The target is the ribosomal silencing factor RsfS from a Nitrospirota bacterium. The site combines a strand surface, neighbouring loops and a helical stretch, offering hydrophobic patches bordered by polar groups. All structures and binding outcomes here were computed, and none came from an experiment.

Target sequence: MTVDSREKSLRAAQAALEKKASDLIVFKVGGVTTVADYFVICSADSQRQVRAIRDHIDDTLARRGCHLFSTEGEETGRWVLMDYSDIIIHIFKEEVRPFYALERLWGDAPRLDLKRELQAGFEPQVTKVKAAKGGGRLRANKG

Starting minibinder, 93 residues: SIEEKALDFLKNYPDNKNAQKFKDYLLNIPKDDVDKLIEIVKEIADKFPDDEKAKLVKKIADNLKKDPLVPPEKKRTVLFQLLTFLFIYFYSN

Co-folded model of the target and the binder:
């Protein structure tokens, strides 16, 4: 049971918004490039906020079993890249983002409608498990 | 890896002459020579000097070259993204 790439990108986006990331965009790039299925791009106004966004995304996705293959730039807080293989996340300090202008490069790619997608929330996966009739996973075991 | 994903993607274009050129670029780039990768990206972009996306690619590559605070692994990741973008945008049709 793995989190698909679209859900992974949306959960990363939600985590970034919870730490008040700005100018957040999720591009569906699987048809435009082969290096990832989605790019998540956002901005922060301080080095501390960049790190807070990075840490919260890492924690959020790790709890869902998503493996972080590599991350770069966390020590400077200018530009953090998080590589989950199927998605790539860029967290920029605001003044650095224009020098790389990644959203202009991939601006022709479809964007996820984050207001709509994140308003719906993430449903429990009980009804989405492909199992014998009856579903069977209406509740998790209580710990 | 990003390199393996780019090579696998090019298999979707078996009859495209430029797909073989891009495979050769990817297979022959020294893994620790980011400057060579930057030059390849710029050389390809320079074939389309009036195209706004090509100008943007070249600007990004130049900024990566000049920025000592960007680690080589991040430069490689972004540069492979630029290479696949150039192929798809200019050569995949």

Every edit was made in the binder, on the best design so far.

Round 1 tried N63P+L64Y+K74R. Asn63 hydrogen-bonded to target Phe99 and Tyr100, Leu64 lay against Trp79 and Tyr100, and Lys74 touched Glu72, Trp79 and Leu81. The binder was predicted to hold on far more loosely than the starting design. No reliable bound arrangement emerged. Proline may have disrupted helix 4, though the three edits cannot be separated.

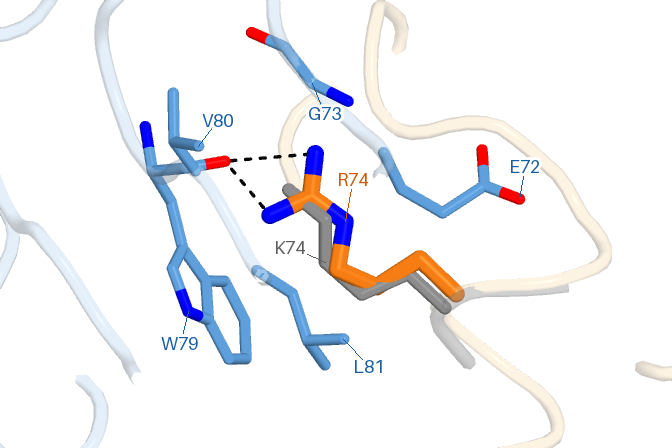
Binder edit K74R near target Glu72, Trp79 and Leu81, with the old side chain gray, the new one orange and target residues blue. These views use one predicted model apiece and draw its polar contacts as dashes; the description keeps to bonds found in a majority of the models.

Round 2 tried K5T+V70Y. Lys5, in helix 1, hydrogen-bonded to the backbone of target Val35 and Ser85, while the loop residue Val70 rested on Trp79. Predicted binding worsened. Thr5 still touched Val35 but lost the bonds, Tyr70 found no stable partner, and the binder shifted. Threonine was probably too short to replace lysine.

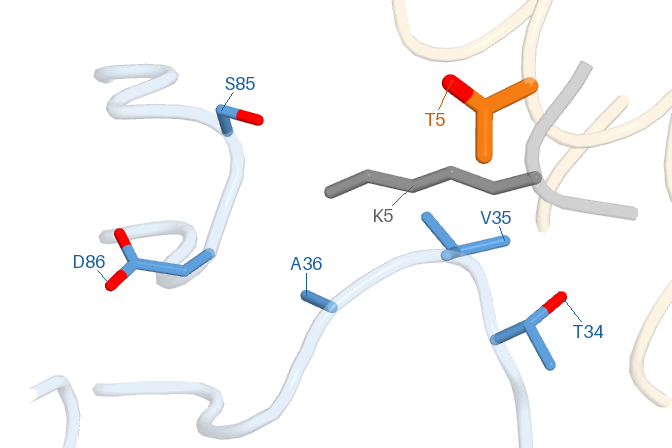
K5T beside target Val35 and Ser85.

Round 3 tried E73F+K74Q in helix 5. Glu73 sat against target Glu72, and Lys74 touched Glu72, Trp79 and Leu81 while bonding to the Trp79 backbone. Computed affinity rose sharply, and this became the best design so far. Both new residues kept those partners, and binder Pro71 gained contact with target Gly73. Removing an acid from beside another acid plausibly helped, but the contacts changed too little to explain so large a gain.

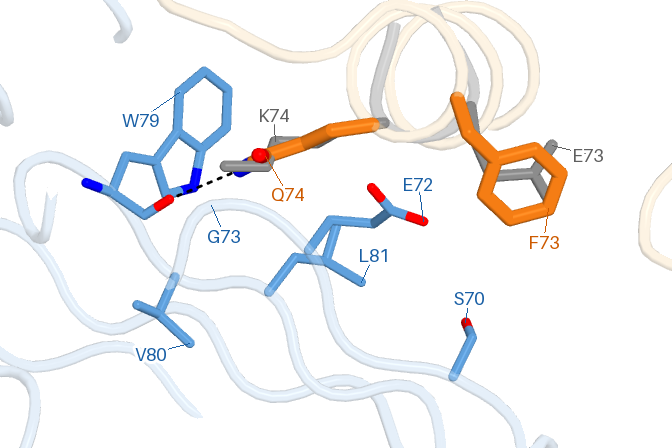
E73F+K74Q near target Glu72, Trp79 and Leu81.

Round 4 tried K5I+N63T+L69I. Lys5 and Asn63 both hydrogen-bonded to the target backbone, and Leu69 leaned on target Arg78. The prediction was a loss. Ile5 only grazed Thr34, Thr63 touched Phe99 and Tyr100 without bonding, and Ile69 added Thr76. The extra packing apparently did not repay the missing hydrogen bonds.

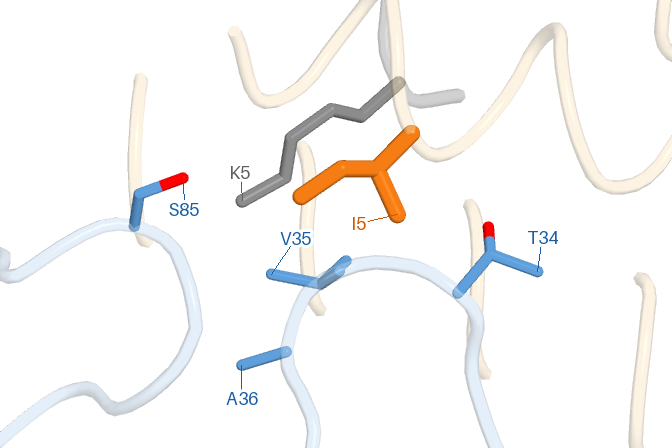
K5I near target Thr34, Val35 and Ser85.

Round 5 tried K5E+Q74H. Lys5 bonded to the backbone of target Val35 and Ser85, and Gln74 to that of Trp79. The target was expected to find this a much looser partner. Glu5 made a hydrogen bond to Ser85 and His74 kept its packing, but the backbone bonds vanished. Backbone carbonyls need a donor, which glutamate lacks and a rigid histidine ring may present at the wrong angle.

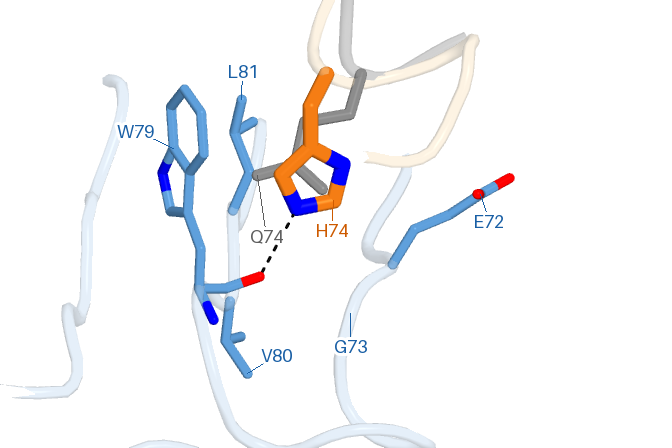
Q74H beside target Glu72, Trp79 and Leu81.

Round 6 tried Q74A+F85Y. Gln74 spanned target Glu72, Trp79 and Leu81, and Phe85, further along helix 5, nestled against Leu105 and Trp106. The modelled interface was far worse than that of the best design so far. Ala74 reached only Leu81, while Tyr85 kept its neighbours and added Val32. Losing glutamine's reach was a likely cost, as perhaps was bringing a hydroxyl into a greasy patch.

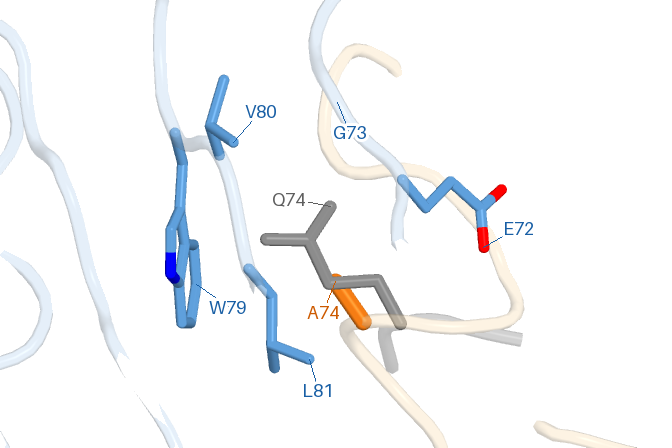
Q74A near target Trp79 and Leu81.

Round 7 tried K5L+N63D+T77A. Lys5 bonded to target Val35 and Ser85, Asn63 to Phe99 and Tyr100, and Thr77 touched Leu81. The predicted grip was much looser. Leu5 merely touched Val35, Ala77 hardly reached Leu81, and Asp63 kept its main-chain bond to Tyr100 but lost the bond to Phe99. Neither leucine nor aspartate offers a side-chain donor, which may explain the drop.

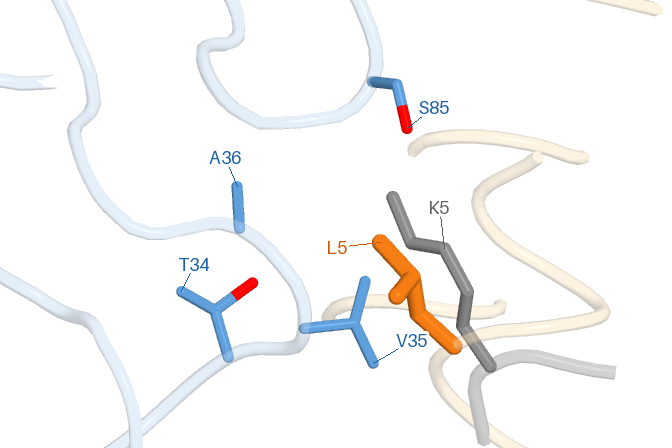
K5L beside target Val35 and Ser85.

Round 8 tried K53E+L64I+I88L. Lys53, in helix 4, bonded to the backbone of target Arg104 and Leu105 and formed a salt bridge with Asp108. Leu64 touched Trp79 and Tyr100, and binder Ile88 touched Val32 and Thr33. Computed binding worsened greatly. Glu53 lost its bonds and the bridge, Ile64 lost Trp79, and Leu88 lost Val32. An acid probably suited those carbonyls and Asp108 poorly.

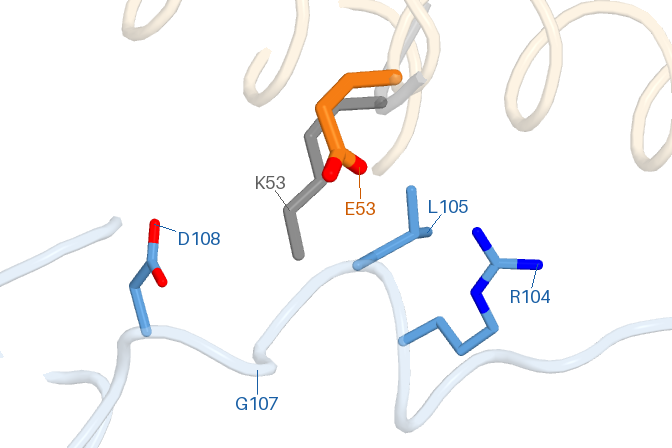
K53E near target Arg104, Leu105 and Asp108.

Round 9 tried F9N+V70W+V78L. Phe9 lay on target Thr34, and both valines on Trp79. Predicted affinity fell steeply. Asn9 bonded to the Thr34 backbone, Trp70 spread across Arg78, Trp79, Val96 and Tyr100, and Leu78 added Tyr100. However, binder Asn63 stopped packing against Tyr100 and Leu64 lost Trp79, suggesting that the added bulk crowded out useful contacts.

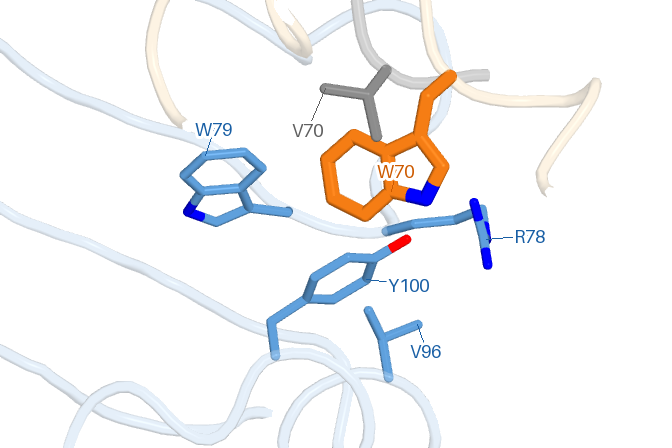
V70W among target Arg78, Trp79, Val96 and Tyr100.

Round 10 tried F9L+V57I. Phe9 touched target Thr34, and Val57 only brushed Leu105. The prediction was about neutral, and the edits were not kept. Leu9 retained Thr34 and Ile57 settled against Leu105, so position 9 did not seem to need a ring.

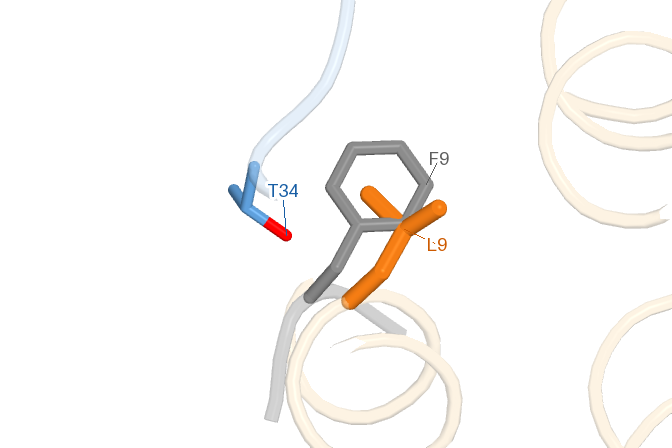
F9L beside target Thr34.

Round 11 tried I60F+V70P. Ile60, in helix 4, rested on target Tyr100, and Val70 on Trp79. This was modelled as a far looser partner. Phe60 added Leu102 and Leu105, but Pro70 had no lasting contact, binder Leu56 lost Leu105, and Lys53 lost its bond to Arg104. The ring may have displaced its neighbours.

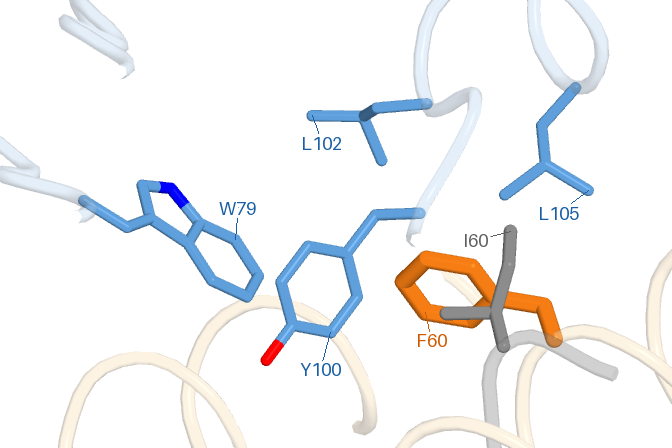
I60F among target Tyr100, Leu102 and Leu105.

Round 12 tried K5Q+V70T+F73H. Lys5 bonded to the backbone of target Val35 and Ser85, Val70 touched Trp79, and Phe73 touched Glu72. The interface was predicted to be worse. Thr70 and His73 kept those partners, while Gln5 touched Val35 and bonded to Ser85 but missed the backbone. A shorter, neutral donor seemed a poor substitute for lysine.

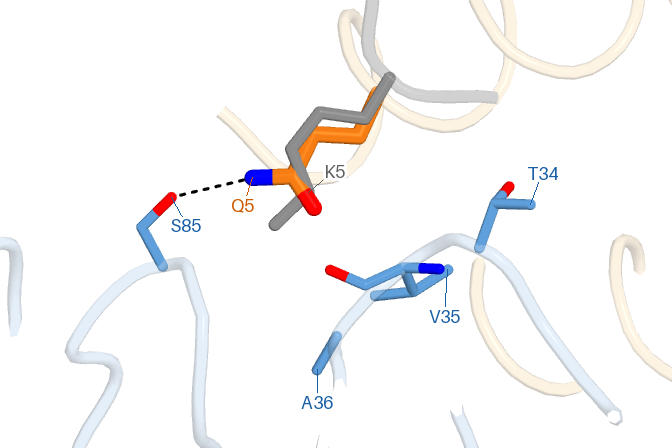
K5Q beside target Val35 and Ser85.

Round 13 tried L56N+Q74K+N93Q. Leu56 lay across target Arg104 and Leu105, Gln74 touched Glu72, Trp79 and Leu81, and Asn93 had no regular partner. The binder was expected to hold on far more loosely. Asn56 scarcely reached the target, and Gln93 stayed unengaged. Lys74 kept the Trp79 bond but missed Leu81. Lost hydrophobic cover at 56, the return to lysine, or both could be responsible.

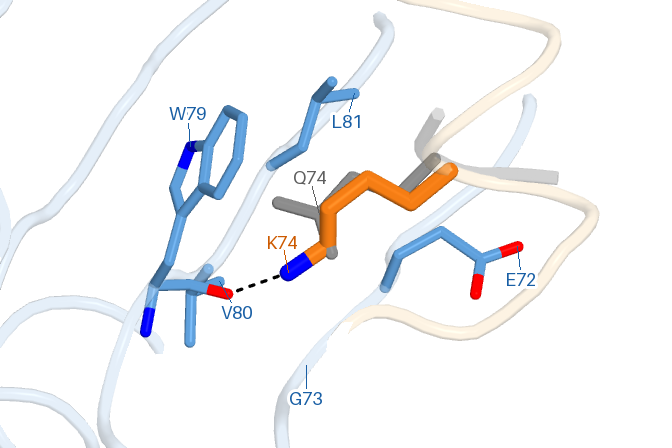
Q74K near target Glu72, Trp79 and Leu81.

Round 14 tried I60D+L82F+F85W. Ile60 touched target Tyr100, Leu82 grazed Leu105, and Phe85 met Leu105 and Trp106. Predicted binding worsened sharply. Asp60 bonded to the Ala101 backbone, Phe82 reached Leu102 and Leu105, and Trp85 kept its partners, but binder Leu56 lost Leu105. A charge and extra bulk probably sat badly in this hydrophobic patch.

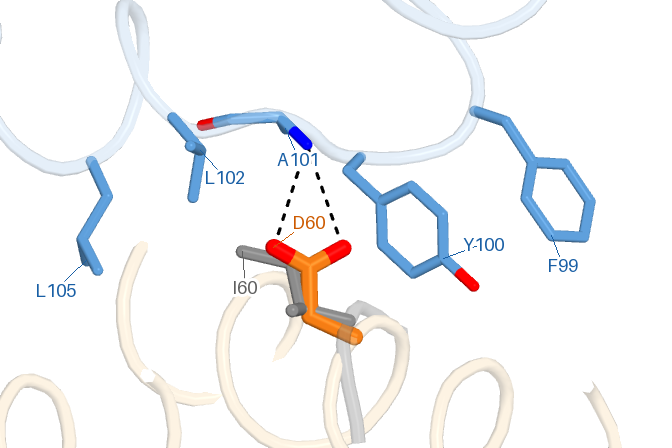
I60D near target Tyr100, Ala101 and Leu105.

Round 15 tried F73K+Q81L+F85L, all in helix 5. Phe73 touched target Glu72, Gln81 touched Phe39, and Phe85 met Leu105 and Trp106. Computed affinity increased, and the edits were carried forward. Lys73 stayed against Glu72, binder Leu81 met Val35, and Leu85 kept both partners. Binder Ile2 gained target Asp83 and Ile88, though Lys53 lost its Arg104 bond. Lysine may complement the acid and the leucines may fit the greasy surface better, but no edit was tested alone.

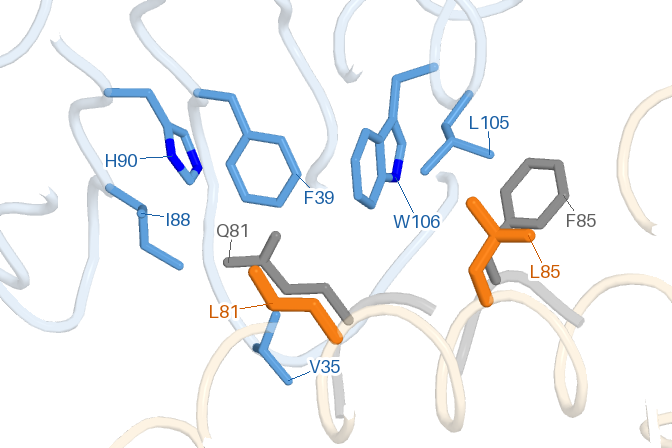
Q81L+F85L near target Val35, Phe39, Leu105 and Trp106.

Round 16 tried F9H+I60V+Q74I. Phe9 touched target Thr34, Ile60 now touched Tyr100 and Leu105, and Gln74 bonded to the backbone of Gly73 and Trp79. The predicted result was a loss. His9 gained a bond to Thr34, but Val60 lost Leu105, and Ile74 kept its packing without either bond. The missing bonds and shorter reach at 60 were the likely costs.

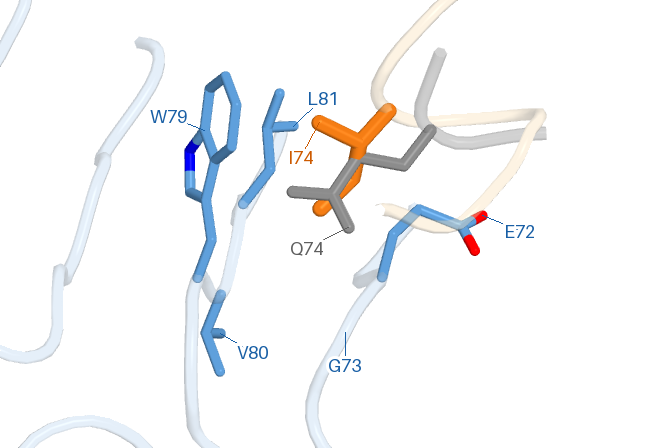
Q74I near target Glu72, Gly73 and Trp79.

The best design overall came from round 15 and carried E73K+K74Q+Q81L+F85L relative to the start. It was predicted to bind far better than the starting design, with a confidently modelled interface.

Final sequence: SIEEKALDFLKNYPDNKNAQKFKDYLLNIPKDDVDKLIEIVKEIADKFPDDEKAKLVKKIADNLKKDPLVPPKQKRTVLFLLLTLLFIYFYSN

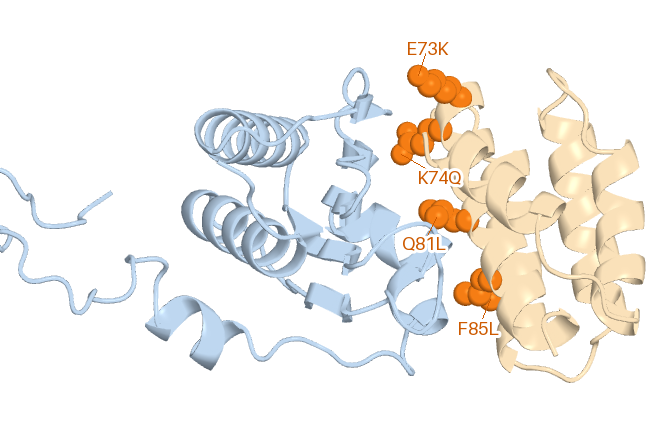
The final complex, with the target pale blue, the binder pale orange and the changed side chains as orange spheres.

For this target, the predictions favor donors that can reach its exposed backbone: binder Lys5 at target Val35 and Ser85, Lys53 at Leu105 with a salt bridge to Asp108, Asn63 at Phe99, and Gln74 at Gly73 and Trp79. Every design that replaced one of these fared worse in the predictions, though always with other edits present. Binder Asp67, which paired with target Arg78 and Tyr100, was never varied.

Between those anchors, the predictions favor medium-sized aliphatic side chains. Binder Leu56, Ile60 and Leu85 covered target Leu105, Leu64, Val70 and Val78 covered Trp79, and Leu81 and Ile88 met the loop from Val32 to Val35. Position 73, facing target Glu72, appeared to suit lysine or phenylalanine. The predictions argue against acids at binder positions 5, 53, 60 and 63, proline within helix 4, and bulky rings at 60 or 70, where added contacts tended to come at the expense of existing ones.